# Designing a minibinder for a SnoaL-like polyketide cyclase

The target is a SnoaL-like polyketide cyclase from Actinomycetota, possibly a single domain of the full protein.

Target sequence: MNDHTSPSSPVFGTAAMLVTAFYTDLWNRWDDRAVDSVLAPDFAFRGSLGTQTRGRDEWRRYRDLIRAGSSDFHNEVVALLVDPVVEEGQERAAARLLYTGTHDGTLAGVPASGRRFAYAGGAFFTIGRGQLTSAWVLGDLVGLHAQLNGDI

Starting minibinder: SEERKKELLETMKSFLEFFFSQFDYLEEKKEEVENSGGDEEEIEEIEEEYEDLKEMLAYFLKIFARNLQ

In silico complex, binder last:
Amino acid sequence: MNDHTSPSSPVFGTAAMLVTAFYTDLWNRWDDRAVDSVLAPDFAFRGSLGTQTRGRDEWRRYRDLIRAGSSDFHNEVVALLVDPVVEEGQERAAARLLYTGTHDGTLAGVPASGRRFAYAGGAFFTIGRGQLTSAWVLGDLVGLHAQLNGDI
Amino acid sequence: SEERKKELLETMKSFLEFFFSQFDYLEEKKEEVENSGGDEEEIEEIEEEYEDLKEMLAYFLKIFARNLQ
């Protein structure tokens, strides 16, 4: 399934397809089989909670850490803009995210509370050779911590 | 088209609201560190995040402008 939506398909921008697969397959379905087709070998990542990783294996471990803190963690792409200009062989895209889940394990340094949470995020991607080469994600950490601690 | 313009404006609003909330967060975080006697490394990290956030906003504005044609 995920391999058939490979970034080698040119329809409506490779960047949009890769960002969609990143969230739909790699995150929302926890699908390890799509990692090599979507992520570059040296994929540079900074997540919504501030963690930085390099390469596919470190990213996968980070994703699994998030899953351990919220087994139903979900990424909703609220808006997506693809840069129509390719510069230096790189495509670029920006996404606005809504993250949701149940706090059922340690998340962002906070022991499980059982609370539902929702927080906003923004992400910037680069794409090269049909794969995501970087993703830089910022999240509303003040809002997240307030919810996990029961302040709002 | 009118529908495309409306979609882009909603997207712009959504991104700008997010960026402004993040600038406010970084400013609040910096005040907390300064008030609690935080060290130079903590302040430098916050300032680096501030520069990164400004860079991300600049990239977004460029992409948005290109989408307006």

Every structure and binding effect here is a model's computed estimate, and none has been measured.

1. The first design makes the swap Arg66→Gly in the binder's second helix. The arginine lies against the target's Asp83, Pro84 and Val85 and forms salt bridges with Asp83 and Glu87. Predicted binding is essentially unchanged, so the starting design remains the incumbent, the best so far. Glycine only grazes Pro84, which suggests that this loop's charge pairs contribute little.

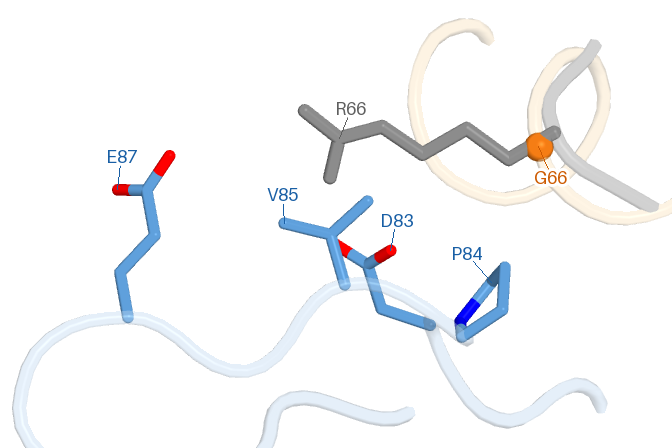
Arg66→Gly beside the target's Asp83, Pro84, Val85 and Glu87, with the old side chain in gray, the new in orange and target residues in blue. Throughout, dashed lines are the polar contacts of just the one model drawn; the text goes by what most predictions agree on, which may be fewer bonds.

2. Phe60→Tyr adds a hydroxyl to a second-helix ring that rests on the target's Leu81. The swap is predicted to weaken binding and is dropped. Tyrosine leaves Leu81 for the target's Ala94 and Phe124, greasy surroundings that probably offer its hydroxyl no partner.

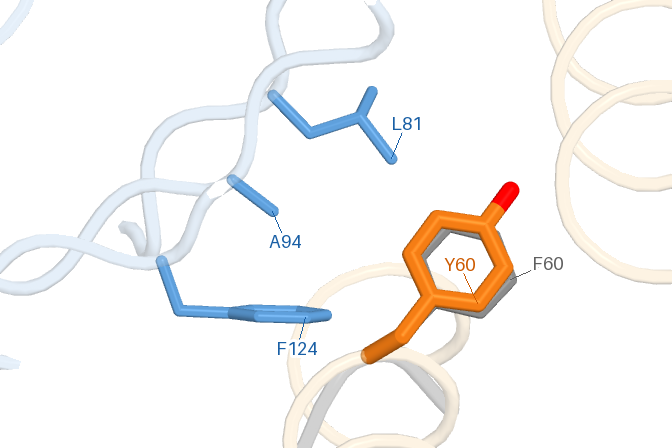
Phe60→Tyr with the target's Leu81, Ala94 and Phe124.

3. Near the binder's C-terminus, Asn67→Met replaces a residue that hydrogen-bonds to the backbone of the target's Val82. The modelled interface deteriorates, and asparagine stays. Methionine touches the target's Leu81, Val82 and Asp83 but loses the bond, and distant contacts shift, including loss of the salt bridge from binder Asp52 to target Arg46. The longer side chain may fit awkwardly.

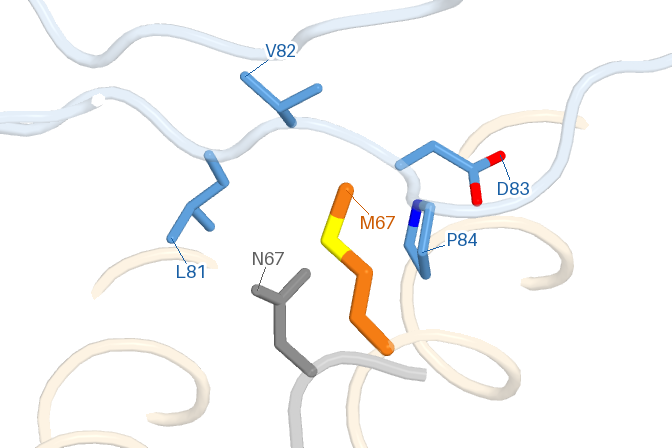
Asn67→Met with the target's Leu81, Val82, Asp83 and Pro84.

4. Asn67→Lys puts a positive charge in place of the same partner for the target's Val82. This design is a poorer predicted binder and is set aside. Lysine leans on the target's Leu81 without the hydrogen bond, again suggesting that a long chain suits this spot badly.

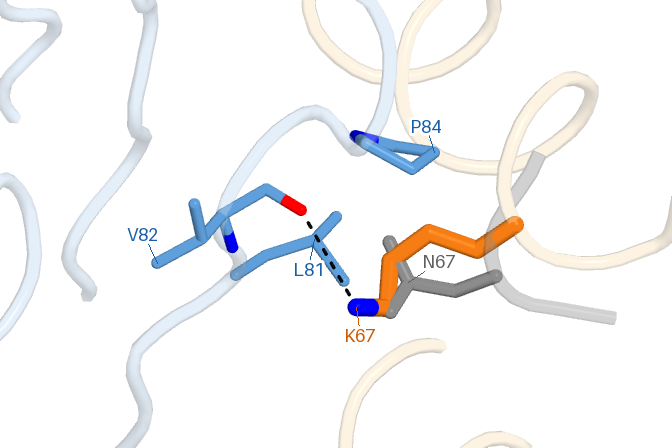
Asn67→Lys with the target's Leu81, Val82 and Pro84.

5. In the first helix, Gln22→Glu charges a side chain that only brushes the target's Gly139 and Asp140. The result is a predicted gain and a new incumbent. Glutamate settles on the target's Leu138. Farther off, binder Arg4 bonds to the backbone of target Leu80, while binder Glu7 and Leu8 meet target Ala79 and Leu81. The benefit may come from this broader reseating of the helix.

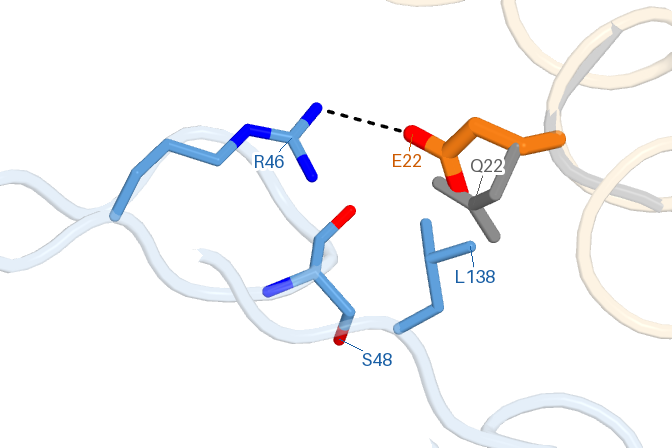
Gln22→Glu near the target's Arg46, Ser48 and Leu138, with the old binder laid onto the new pose.

6. Met56→Tyr changes a second-helix residue lying against the target's Phe124 and Trp136. The modelled interface improves, and Tyr56 joins Glu22 in the incumbent. The partners are the same, but a flat, rigid ring plausibly fits these aromatic residues better than flexible methionine does.

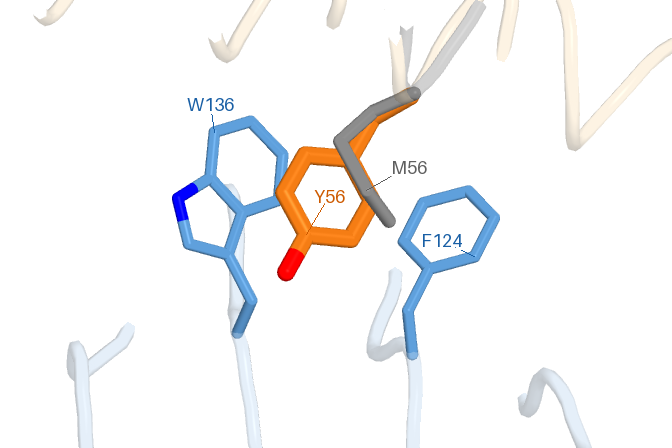
Met56→Tyr with the target's Phe124 and Trp136.

7. Next is Asn67→Trp, where the asparagine now touches the target's Leu81 as well as bonding to Val82. It brings a predicted loss and is not kept. Tryptophan retains the backbone bond and contacts both residues, but binder Ile63 slips off target Ala93. The bond alone is apparently not enough, and bulk may be what hurts all the replacements here.

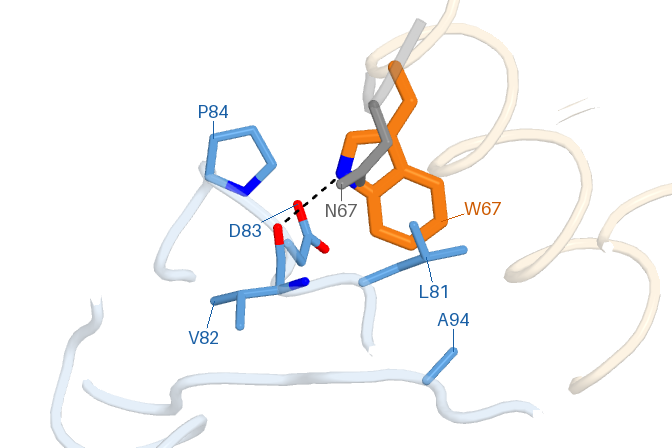
Asn67→Trp with the target's Leu81, Val82, Asp83, Pro84 and Ala94.

8. Glu7→Tyr places a ring early in the first helix, where glutamate rests on the target's Ala79. Predicted binding weakens sharply, so the incumbent stands. Tyrosine still touches Ala79, and binder Arg66 gains a salt bridge to target Glu87. These contacts do not explain the drop.

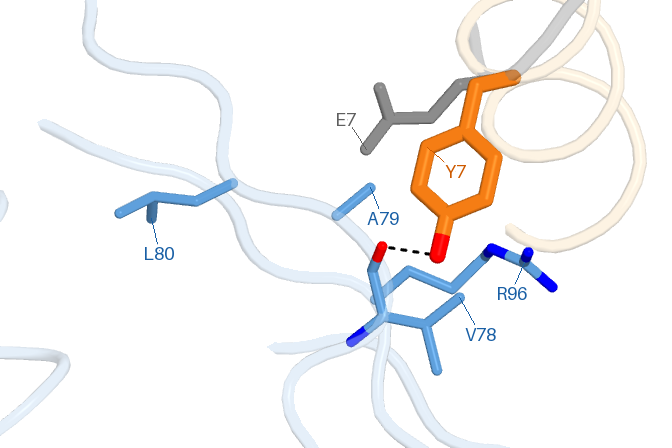
Glu7→Tyr with the target's Val78, Ala79, Leu80 and Arg96.

9. Phe60→Gln trades a ring, which in this incumbent sits on the target's Phe124, for an amide. The predicted loss is large, and phenylalanine stays. Glutamine still reaches Phe124, but binder Tyr59 and Ile63 lose target Phe124 and Ala93 respectively, and binder Ser14 loses its bond to target Arg96. As with tyrosine, polarity seems unwelcome here, and removing the ring may also loosen its neighbours.

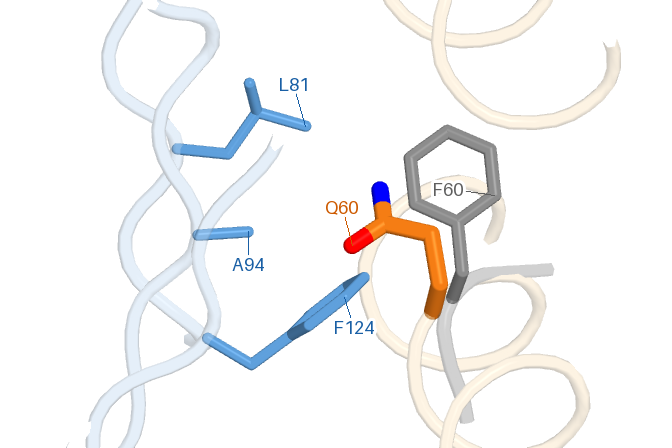
Phe60→Gln with the target's Leu81, Ala94 and Phe124.

10. Glu22→Asn shortens and neutralizes a residue that now forms a salt bridge with the target's Arg46 and touches Leu138. The modelled interface is about as good as before, and Glu22 is retained. Asparagine only skims the target's Leu138 and Gly139, so the salt bridge appears dispensable.

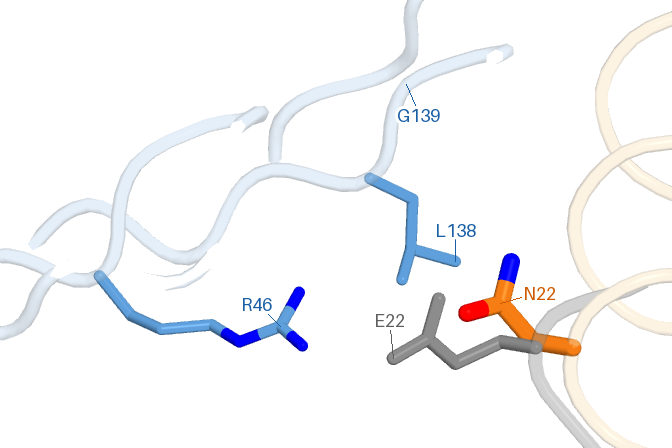
Glu22→Asn with the target's Arg46, Leu138 and Gly139.

11. Glu7→Ile offers a branched hydrocarbon in place of the glutamate on the target's Ala79. Predicted binding holds steady, as does the incumbent. Isoleucine makes only glancing contact with the target's Val78, Ala79 and Arg96, and binder Leu8 leaves target Leu81. The acid seems unnecessary at this position.

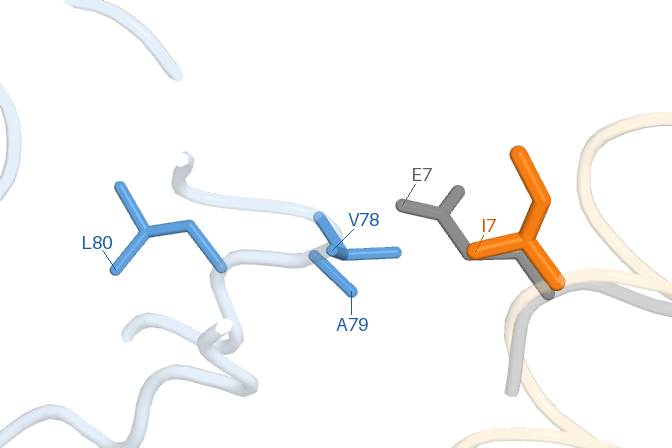
Glu7→Ile with the target's Val78, Ala79 and Leu80.

12. Phe18→Leu shrinks a first-helix residue lying across the target's Ala120, Gly121, Gly122 and Leu138. This is predicted to strengthen binding, and Leu18 is carried forward with Glu22 and Tyr56. Leucine gives up Gly122 but adds the target's Gly139 and Asp140, while binder Ser14 trades its hydrogen bond to target Arg96 for simple contact. Glycines leave the strand backbone exposed, and a smaller side chain may nestle against it more easily.

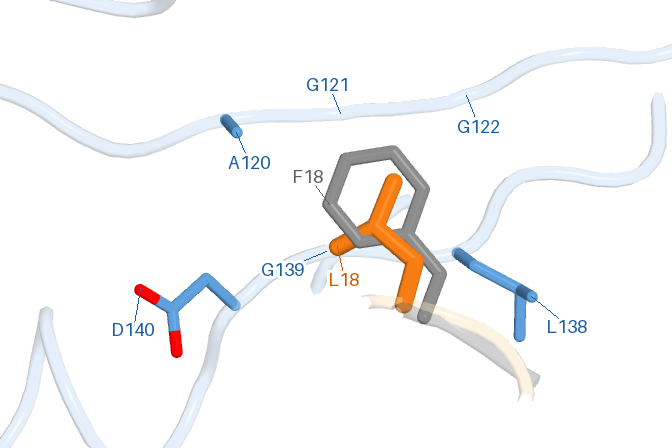
Phe18→Leu with the target's Ala120, Gly121, Gly122, Leu138, Gly139 and Asp140.

13. Ile63→Gly removes a second-helix side chain that contacts the target's Leu81, Val82, Asp83 and Ala93. The design is a poorer predicted binder and goes no further. Glycine scarcely reaches Asp83, and hydrogen bonds from binder Arg4 to target Leu80 and binder Tyr59 to target Asp83 disappear. Lost hydrophobic packing is the likely cause, perhaps along with glycine's tendency to destabilize helices.

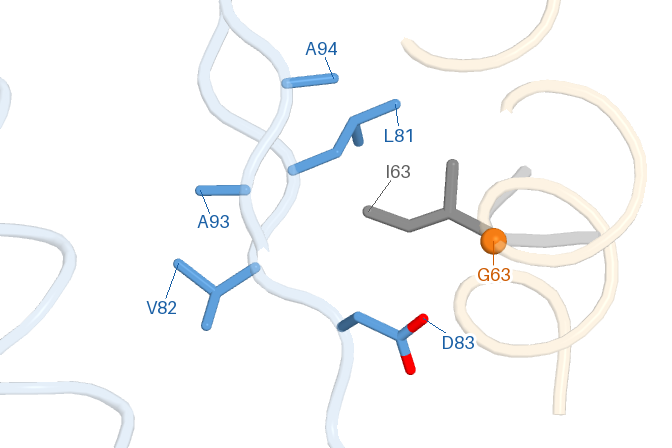
Ile63→Gly with the target's Leu81, Val82, Asp83, Ala93 and Ala94.

14. Tyr56→His tries a smaller ring against the target's Phe124 and Trp136. There is no clear predicted change, and tyrosine stays. Histidine keeps both partners, and binder Asp52 gains a hydrogen bond to Trp136. This fits the idea that a flat ring matters more than tyrosine's hydroxyl.

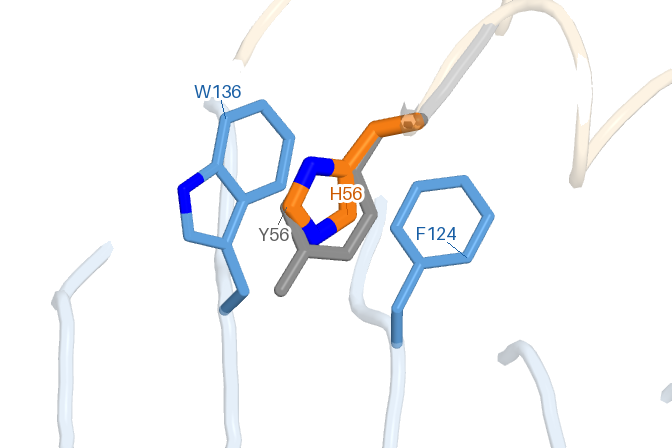
Tyr56→His with the target's Phe124 and Trp136.

15. Ile63→Val trims a carbon from the residue touching the target's Leu81, Val82, Asp83 and Ala93. Predicted binding is comparable, leaving the incumbent in place. Valine holds on to Leu81 and Asp83, and binder Phe64 now meets Leu81 too. A small branched side chain seems sufficient, possibly with that neighbour's help.

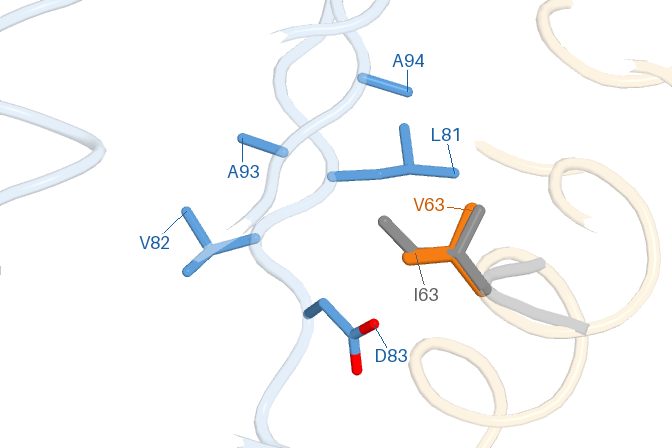
Ile63→Val with the target's Leu81, Val82, Asp83, Ala93 and Ala94.

16. Glu22→Asn returns, now with Leu18 in the binder and the glutamate still engaging the target's Arg46 and Leu138. The modelled interface neither improves nor deteriorates appreciably, so glutamate remains. Asparagine touches Leu138 and bonds to the backbone of the target's Gly139, which may offset the missing salt bridge.

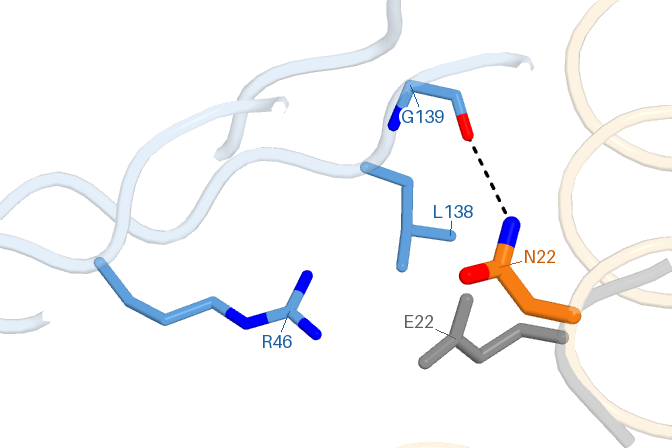
Glu22→Asn in the Leu18 binder, with the target's Arg46, Leu138 and Gly139.

17. Glu7→Tyr is also tried in the Leu18 binder, whose glutamate still rests on the target's Ala79. Predicted binding stays roughly level, and the swap is not adopted. Tyrosine keeps Ala79 and bonds to the backbone of target Leu80, while binder Arg4 loses its own bond there and binder Leu8 and Leu53 each shed a contact. The contrast with design 8 suggests that this swap's effect depends on the rest of the binder, or that the predictions are noisy here.

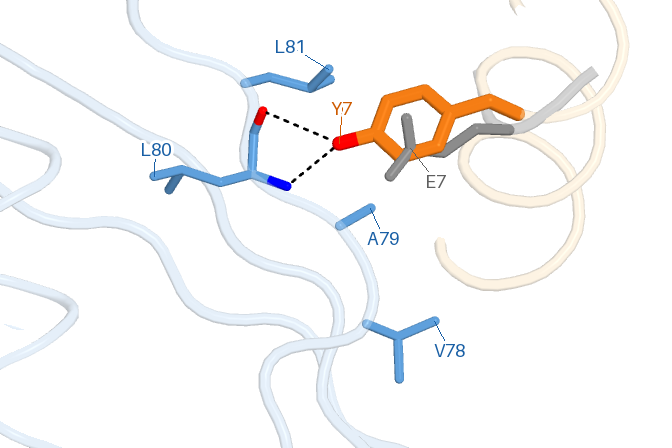
Glu7→Tyr in the Leu18 binder, with the target's Val78, Ala79, Leu80 and Leu81.

The best design overall is design 12, which combines Gln22→Glu, Met56→Tyr and Phe18→Leu. It is a far better predicted binder than the starting design, and its interface is modelled with confidence.

Final sequence: SEERKKELLETMKSFLELFFSEFDYLEEKKEEVENSGGDEEEIEEIEEEYEDLKEYLAYFLKIFARNLQ

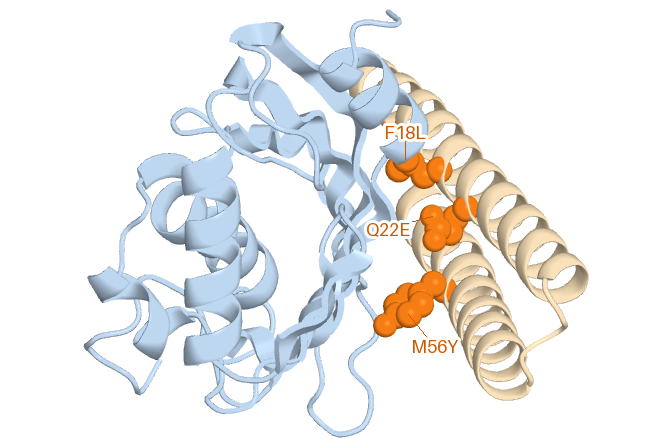
The final complex, with the target in pale blue, the binder in pale orange and the changed side chains as orange spheres.

For this target, the predictions favor well-fitted, mostly hydrophobic side chains laid across its strands. On the binder's first helix, they prefer leucine to phenylalanine at position 18, over the target's Ala120, Gly121 and Leu138. Binder Phe15 and Phe19 also cover this sheet, though neither was varied. Position 22, beside the target's Leu138, does better with glutamate than glutamine, and asparagine serves about as well.

On the second helix, the predictions favor a ring, tyrosine or histidine, at position 56 against the target's Phe124 and Trp136, and phenylalanine at 60 beside Phe124. Near the target's Leu81 and Val82, they favor isoleucine or valine at 63 and compact asparagine at 67.

The things to avoid are polar groups at binder position 60, glycine at 63 and larger residues at 67. Tyrosine at 7 is a risk with no predicted reward. The salt bridges made by binder Glu22 and Arg66 look optional, since removing them leaves predicted binding about the same.